The target is a bacterial four helix bundle protein.

Target sequence: MTKSNYDLEKRTTEFSEDMIVFLKTIKKDMINMPLISQLIRSATSIGANYFEANGACSQKDFKNKIAICKKEARETKYWLQLIAKSNPDEKEKCLKFWKEAQELTLIFSKIIITIDKK

Starting binder sequence: KKKMSLSDAQEIIRRIMYNARKAPKKPVKDYDFDGDDGSALDVLAYLIRELSKGFYDLLEEYGVDFDERDEYADLLSEPLDDFDLDEIFKLAQ

Predicted starting complex, target first:
């Protein structure tokens, strides 16, 4: 599959959309409901804050928004591990999202470090 | 099952990044580099994807469970932080 560009806005939006579809399939019980709530908040916050970063008025503001994106991506990995623990039959799907969240974390981390080295 | 120390994980990650810097570059199917657009974010995303593939393979070889991956994922950040962005651009050329 070919993409004409590596648009992070599109990538983080697709991550959020895929996460919504996935979480709709998770059993809704007293344990899963709080975990689902946390996971969807953190996962969608990645794209929301990256969108804000692209509208930033300064490099410092941009870096601060990217730092938030990184924090939310790291948090998303944690909730995925807990969802997988609570729902072992969903472990493969959780791992797929975890890998994407991990890659996003590394991308945001490198952006921040590159800005700091200037 | 053997527990990997933080020092072991850091060394493995440094090894992966070192080898990736030397590897011939080819576009991956998930990202299109057909045009040489030179975008830093495009190059970074491509390199992160390739390094991550190697990292996942090593975690699997060492029998690292999903529950333990977060500990090792943080160890990847330090070697990547030292990776010069100019070097990444050169590797993508």
């Amino acid at each position: 599959m070919t993409k004409s560009n590596y648009d992070l806005e599109k990538r983080t939006t697709e991550f959020s959309e895929d996460m919504i579809v996935f979480l709709k399939t998770i059993k809704k019980d007293m344990i899963n409901m709080p975990l689902i709530s946390q996971l969807i908040r953190s996962a969608t916050s990645i794209g929301a804050n990256y969108f804000e970063a692209n509208g930033a008025c300064s490099q410092k503001d941009f870096k601060n928004k990217i730092a938030i994106c990184k924090k939310e991506a790291r948090e998303t990995k944690y909730w995925l591990q807990l969802i997988a623990k609570s729902n072992p039959d969903e472990k493969e799907k959780c791992l797929k999202f975890w890998k994407e969240a991990q890659e996003l974390t590394l991308i945001f981390s490198k952006i921040i470090i590159t800005i700091d080295k200037k | 099952k053997k527990k990997m120390s933080l020092s072991d994980a850091q060394e493995i990650i440094r090894r992966i990044m070192y080898n990736a810097r030397k590897a011939p570059k080819k576009p991956v199917k998930d990202y299109d580099f057909d045009g040489d657009d030179g975008s830093a974010l495009d190059v970074l995303a491509y390199l992160i994807r390739e390094l991550s593939k190697g990292f996942y393979d090593l975690l699997e070889e060492y029998g690292v469970d999903f529950d333990e991956r977060d500990e090792y994922a943080d160890l990847l950040s330090e070697p990547l932080d030292d990776f010069d962005l100019d070097e990444i651009f050169k590797l993508a050329q």

None of these binders has been made or assayed, so every structure and every effect on binding is a computed prediction.

What happens when the starting binder receives Phe66Gln, in its third helix?

Prediction: The mutant ranks worse. The binder's Phe66 rests against the target's Gln81, Ala84, Lys91, Cys94, Leu95 and Trp98, whereas the glutamine version cannot be placed reliably on the target. A polar amide is probably a poor substitute for a ring in this largely nonpolar patch. The starting binder remains the working design.

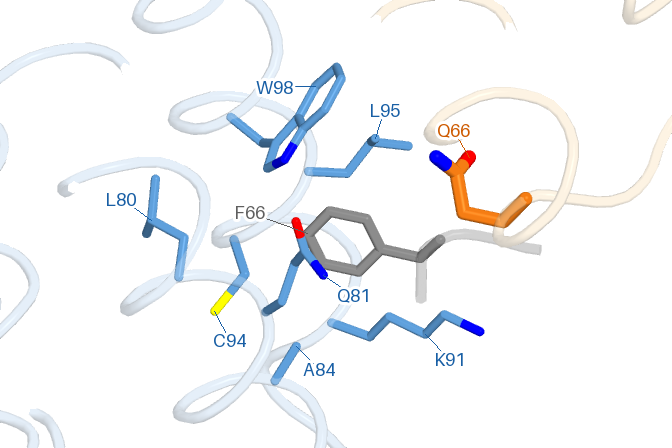
Phe66Gln near the target's Ala84, Cys94, Leu95 and Trp98, with the old side chain gray, the new one orange and target residues blue. In every panel, a dashed line is a polar contact in that particular model; only those that persist from model to model count as bonds in the text.

How does the binder fare with Asp30Glu in helix 1 and Leu41Lys in helix 2?

Prediction: It is less likely to bind, by the model, and its position becomes uncertain. Asp30 has no lasting contact with the target, but Leu41 leans on the target's Ile111. Putting a charge against that hydrocarbon side chain is the likelier problem, although neither mutation is tried alone. Both are dropped.

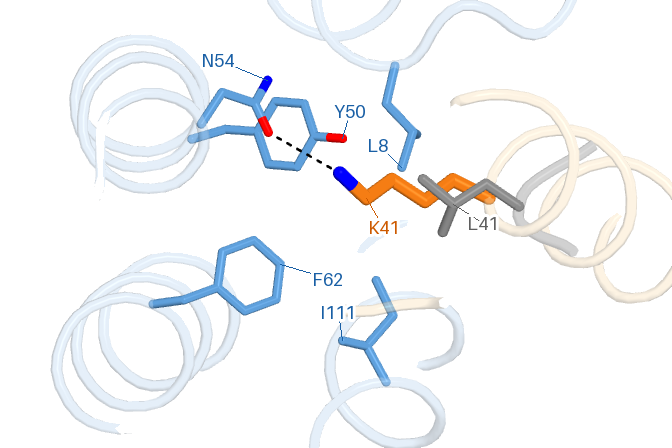
Leu41Lys with the target's Leu8, Tyr50 and Ile111.

What is the effect of Asp81Thr and Asp82Glu, neighbors in helix 3?

Prediction: The ranking is about the same. Asp81 hydrogen-bonds to the target's Ser109, lies against Ile113 and bonds through its backbone to Lys117; threonine only grazes the target's Leu106, Ser109 and Ile113. Position 82 gives up a faint touch on target Lys117, and the binder's Leu80 loses a backbone hydrogen bond to target Lys110. These contacts seem dispensable here, but the working design stays as it is.

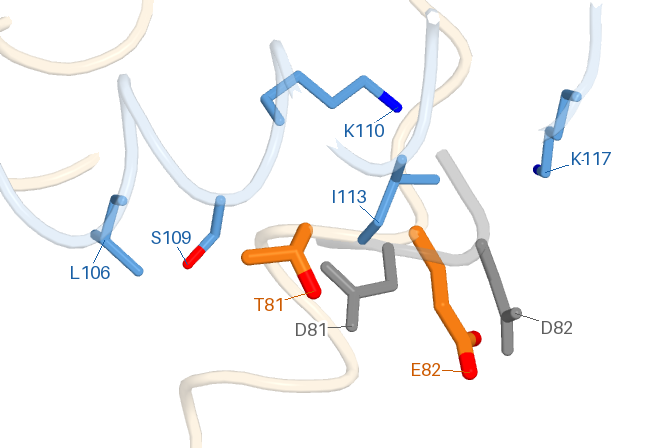
Asp81Thr and Asp82Glu beside the target's Ser109, Lys110, Ile113 and Lys117.

What follows from Tyr31Asn in helix 1 together with Phe66Leu?

Prediction: The pair is computed to be unfavorable, with no dependable binding mode, and is discarded. Tyr31 makes no regular target contact, so suspicion falls on position 66. Leucine is nonpolar, but it may lack the size and flat face to cover the patch around the target's Leu95 and Trp98.

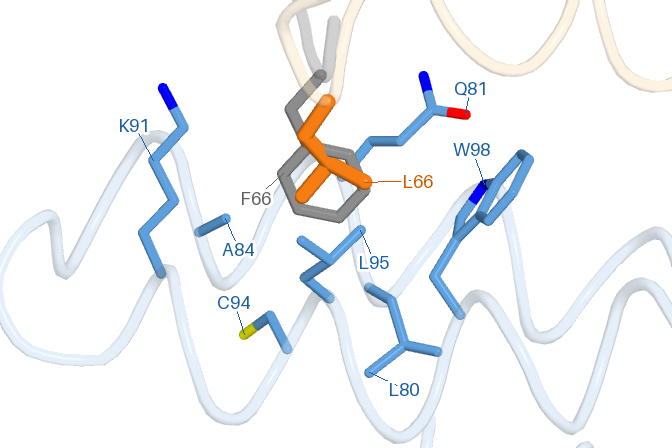
Phe66Leu among the target's Ala84, Cys94, Leu95 and Trp98.

How do Leu44Thr in helix 2 and Asp70Gln and Ser77Gln in helix 3 act together?

Prediction: They rank better and enter the working design. Leu44 lies on the target's Ile107, Lys110 and Ile111, and the smaller threonine keeps only Lys110. Position 70 trades a salt bridge with target Lys77 for a hydrogen bond to it. Ser77 just brushes target Leu106, while the longer glutamine reaches a hydrogen bond with Ser109. That added reach may help, but the gain belongs to the set.

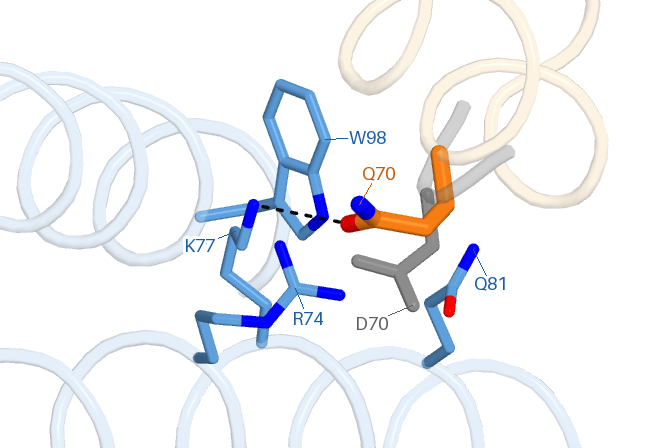
Asp70Gln near the target's Arg74, Lys77 and Trp98.

What comes of Tyr31His, Leu41Ile and, in the loop after helix 3, Phe83Glu?

Prediction: This mutant scores below the working design and is set aside. His31 skims the target's Tyr6, and Ile41 adds target Leu8 while keeping Ile111. Phe83, however, both lies against target Lys110 and hydrogen-bonds to it through the backbone, and glutamate does neither despite its opposite charge. The binder shifts, losing Ala45's contact with target Tyr6 and Leu80's backbone bond to target Lys110. The loop mutation is a plausible cause.

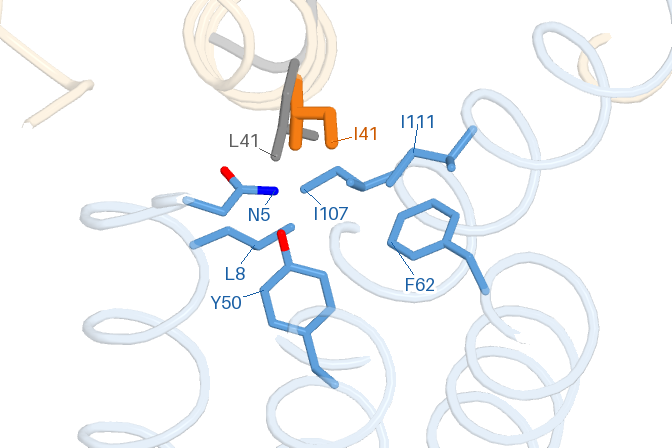
Leu41Ile with the target's Leu8, Ile107 and Ile111.

What if helix 2 carries Arg49Leu and Tyr56Ser?

Prediction: The mutant ranks far worse, has no trustworthy placement and is not kept. Although Arg49 sits near the target's positive Arg11, it forms salt bridges with Glu100 and Glu103, which leucine cannot do. Tyr56 rests on the target's Lys99 and hydrogen-bonds to that residue's backbone and to Glu103, probably beyond serine's reach. Either loss could contribute.

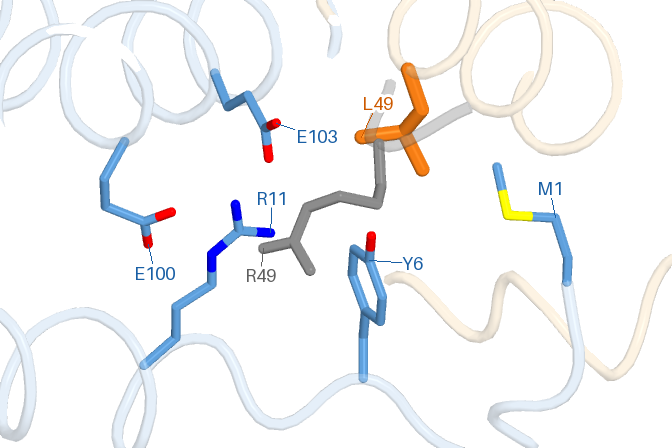
Arg49Leu near the target's Arg11, Glu100 and Glu103.

What does Tyr56Asn do by itself?

Prediction: It is predicted to boost binding and is carried forward. Asparagine still rests on the target's Lys99 but gives up the tyrosine's hydrogen bonds, while the binder's Asp81 gains one to target Ser109. A smaller residue may let the binder settle more comfortably. Since the tyrosine is replaceable, Arg49Leu looks more suspect in the preceding mutant, though serine need not behave like asparagine.

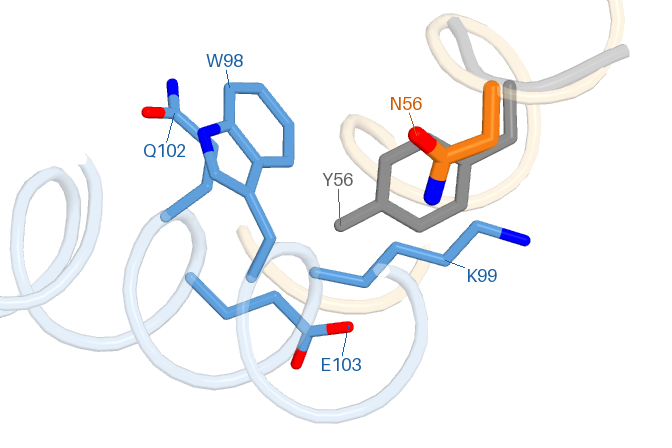
Tyr56Asn beside the target's Lys99 and Glu103.

How does the working design respond to Tyr31Asn, Tyr46Phe and Asp86Phe, in helices 1, 2 and 4?

Prediction: It ranks about the same, and none is adopted. These positions have no persistent target contact before or after, although the binder's Glu60 picks up a salt bridge with target Lys99. The tolerance of Tyr31Asn here points further toward Phe66Leu as the trouble in their earlier pairing.

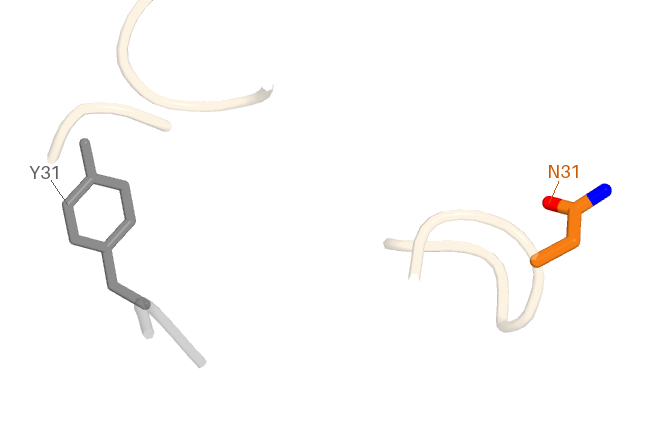
Tyr31Asn, with the old binder laid onto the new pose and no target residue close enough to draw.

What results from the loop mutation Asp32Phe, with Leu51Gln in helix 2 and Gln70Leu?

Prediction: The mutant is far less likely to bind, by the model, which finds no convincing pose, so it is dropped. Asp32 has no regular target contact, and Leu51 only grazes the target's Leu106. Leucine at 70 cannot form the polar link to target Lys77 that aspartate and glutamine both make. Glutamine at 51 might also disturb the binder's own core; the effects cannot be separated.

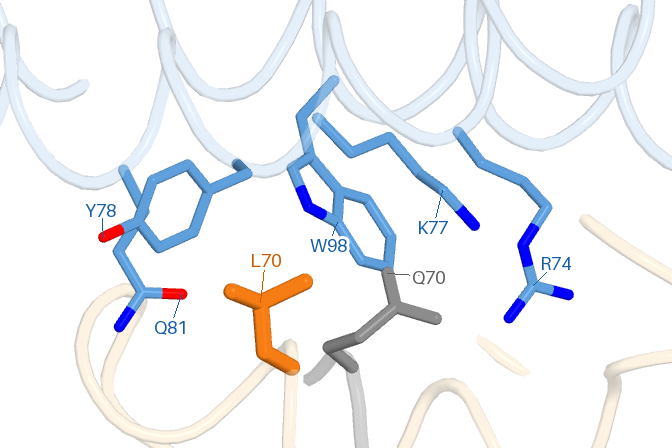
Gln70Leu near the target's Arg74, Lys77 and Trp98.

What about Ala40Ile in helix 2 and Asp65Glu in the loop before helix 3?

Prediction: The ranking hardly moves, and the working design is unchanged. Position 40 stays out of contact. The longer Glu65 reaches a salt bridge with the target's Lys91 that aspartate lacks, while the binder's Leu41 loses contact with target Leu8. Exposed salt bridges often add little because water competes for both charges.

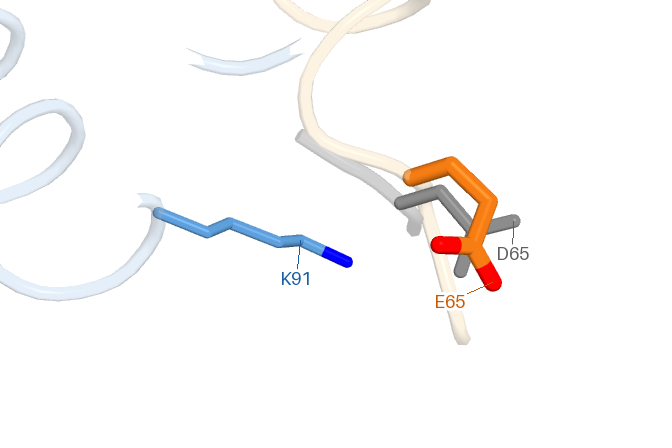
Asp65Glu and the target's Lys91.

How do Tyr31Trp, Asp32Phe and Phe83Leu fare as a group?

Prediction: They score level with the working design and are left out. Trp31 makes no lasting contact. Phe32 now lies on the target's Ile111 and Thr114, but the binder's Leu41 loses Ile111, so one contact may simply replace another. Leu83 preserves the backbone bond to target Lys110, and binder Asp67 gains a salt bridge with target Lys85. Asp32Phe seems unlikely to explain the earlier steep drop by itself.

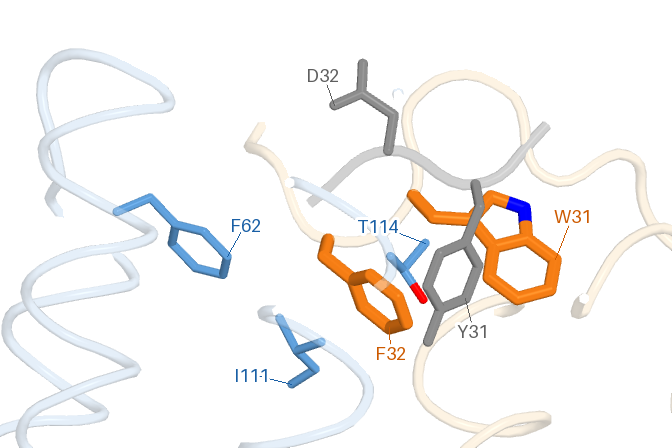
Asp32Phe and Tyr31Trp near the target's Ile111 and Thr114, with the old binder laid onto the new pose.

What happens with Pro27Phe and Tyr31Asn in helix 1, plus Leu80Ala in helix 3?

Prediction: The combination is computed to be favorable and becomes the working design. Neither helix 1 position steadily touches the target, and Ala80 contacts the target's Leu106 as leucine does. Elsewhere, binder Thr44 meets target Ile107, binder Leu76 meets target Leu106, and binder Asp67 pairs with target Lys85. Less bulk at 80 may allow closer seating, and removing proline may steady helix 1, but neither effect is isolated.

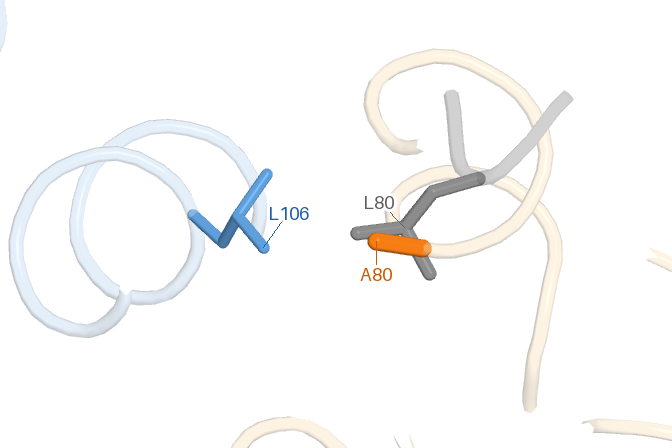
Leu80Ala against the target's Leu106.

What is the effect of Asp37Ile alone, in helix 2?

Prediction: It ranks worse and is not retained. Neither side chain holds a steady target contact. The binder's Phe27 and Tyr46 gain the target's Tyr6 while Leu41 loses it; binder Arg49 gains a salt bridge to target Glu100, and binder Thr44 loses target Ile107. These exchanges do not clearly explain the decline. Aspartate often stabilizes the beginning of a helix, which may matter here.

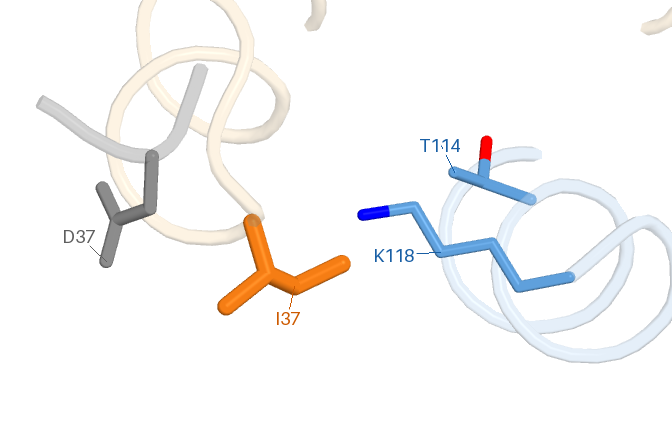
Asp37Ile near the target's Thr114 and Lys118, with the old binder laid onto the new pose.

How does the binder do with Pro24Ala in helix 1 and Ala45Thr in helix 2?

Prediction: It scores above the working design and takes its place. Position 24 remains out of contact. Ala45 touches the target's Tyr6, and the branched threonine spans both Tyr6 and Ile107. Meanwhile, binder Thr44 loses target Ile107, binder Arg49 stops resting on target Glu103, and binder Asp74 loses its salt bridge with target Arg74. A snugger fit at 45, a steadier helix without proline, or both could account for the gain.

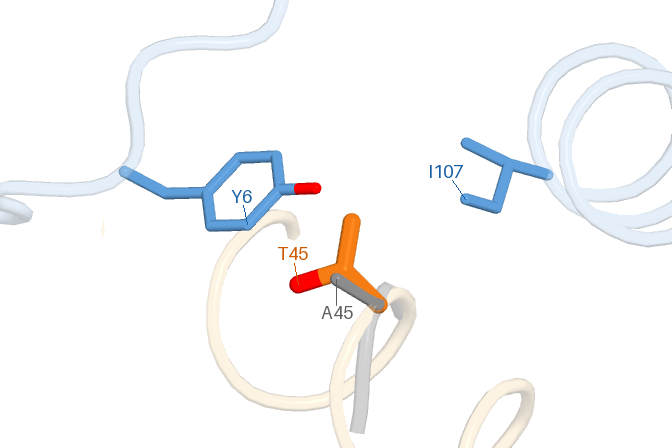
Ala45Thr with the target's Tyr6 and Ile107.

What does Asp37Ile do in this background, accompanied by Asp86Phe?

Prediction: The pair is predicted to diminish binding and is rejected. Asp37 now forms a salt bridge with the target's Lys118, which isoleucine cannot keep, while position 86 stays out of contact. Asp37Ile is the likelier cause, having also hurt alone. It did so without a steady bridge to lose, so the bridge is probably only part of the reason.

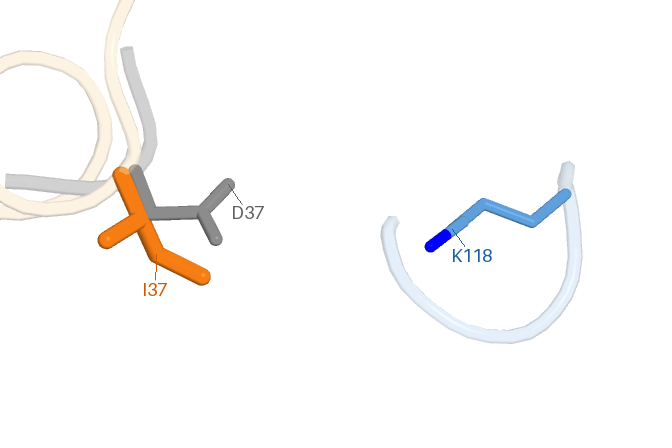
Asp37Ile and the target's Lys118.

What follows from Lys90Arg in helix 4?

Prediction: The ranking is essentially unchanged, so lysine stays. The mutation conserves charge at a position with no regular target contact either way. The binder's Leu85 slips off the target's Lys110 at no evident cost.

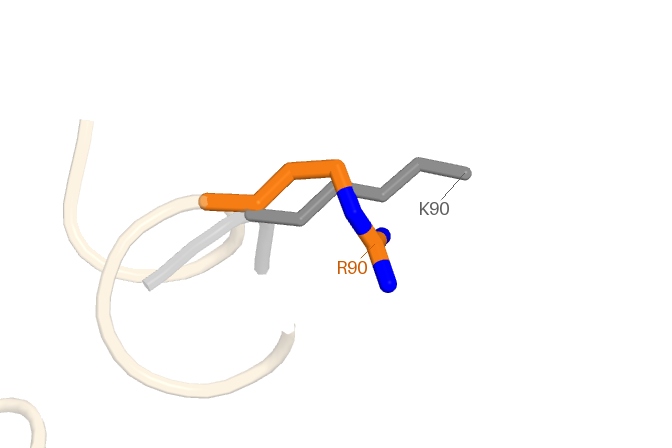
Lys90Arg, with no target residue near enough to draw.

What comes of the loop mutations Asp36Ile and Phe83Glu, with Arg69Val in helix 3?

Prediction: This mutant scores far below the working design and is discarded. Position 36 loses a faint touch on the target's Lys3. Arg69, though close to the target's positive Lys99, covers Leu95 and Trp98; the shorter valine reaches only Trp98. Glu83 again gives up target Lys110, merely brushing Lys117. The binder shifts, losing its holds on the target's Tyr6 backbone, Ile107 and Leu106 through Asp42, Thr45 and Leu76, respectively. New contacts from binder Glu60, Phe66 and Gln70 apparently do not compensate.

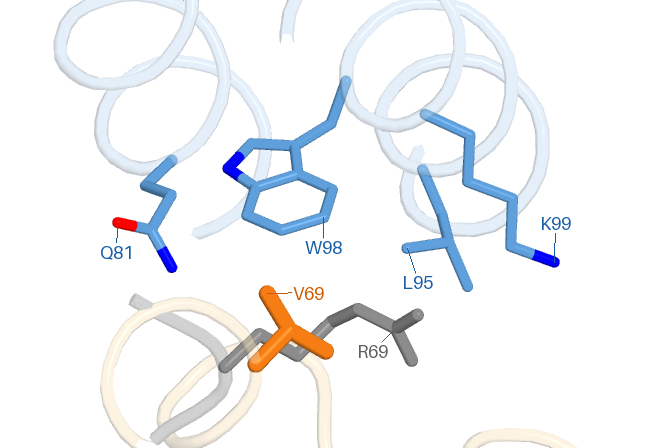
Arg69Val near the target's Leu95, Trp98 and Lys99.

How does the binder respond to Phe66Glu and Asp74His in helix 3, along with Phe83His?

Prediction: It ranks far worse, with no reliable pose, and the working design stands. Asp74 only grazes the target's Arg74, but Phe83 holds target Lys110 and Phe66 covers the patch around target Leu95 and Trp98. Burying a charge there is probably costly, in keeping with the other substitutions at 66, though the histidines may contribute.

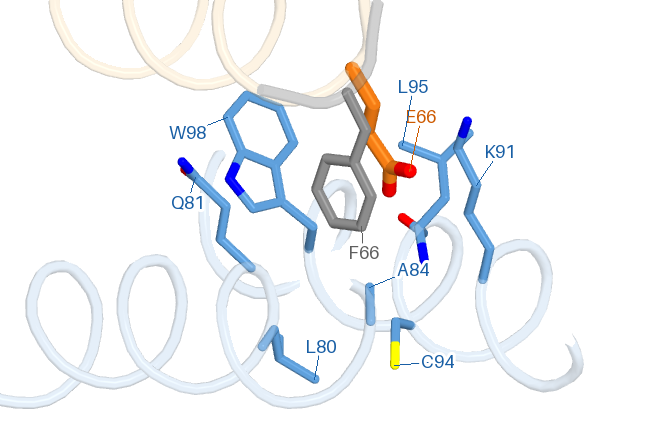
Phe66Glu among the target's Ala84, Cys94, Leu95 and Trp98, with the mutant laid onto the earlier design's pose.

The best design overall carries Pro24Ala, Pro27Phe, Tyr31Asn, Leu44Thr, Ala45Thr, Tyr56Asn, Asp70Gln, Ser77Gln and Leu80Ala. It ranks far better than the starting binder, and its interface is predicted with confidence.

Final binder sequence: KKKMSLSDAQEIIRRIMYNARKAAKKFVKDNDFDGDDGSALDVTTYLIRELSKGFNDLLEEYGVDFDERQEYADLLQEPADDFDLDEIFKLAQ

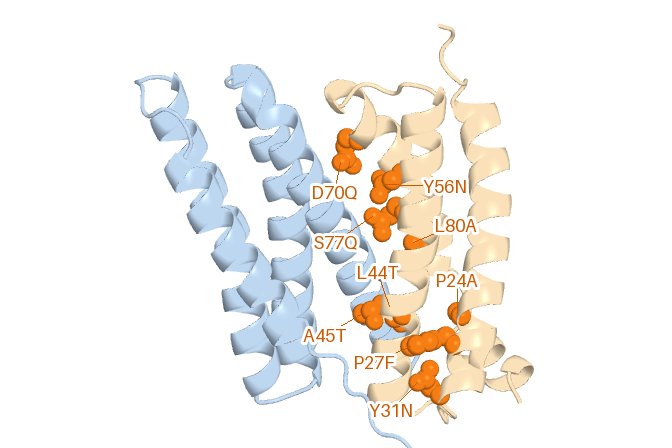
The final complex, with the target pale blue, the binder pale orange and side chains that differ from the start shown as orange spheres.

Against this target, the predictions favor an interface carried by binder helices 2 and 3. Helix 3 does best with phenylalanine at 66, on the patch around the target's Ala84, Cys94, Leu95 and Trp98, supported by a long side chain at 69. Helix 2 covers the target's Tyr6, Leu106, Ile107 and Ile111 with Leu41, Thr45 and Ile48. The better designs have modest side chains at binder positions 44, 56 and 80, and glutamines at 70 and 77 that hydrogen-bond to the target's Lys77 and Ser109. Of the mutations kept, only Tyr56Asn is shown to help alone.

The predictions also favor keeping the binder's Asp37 and Arg49, and a nonpolar residue at 83 with its backbone bonded to the target's Lys110. They argue against replacing Phe66 and, less firmly because these mutations come in groups, against lysine at 41, leucine at 70, valine at 69 and glutamate at 83. An extra salt bridge at the rim is not, by itself, a sign of better predicted binding.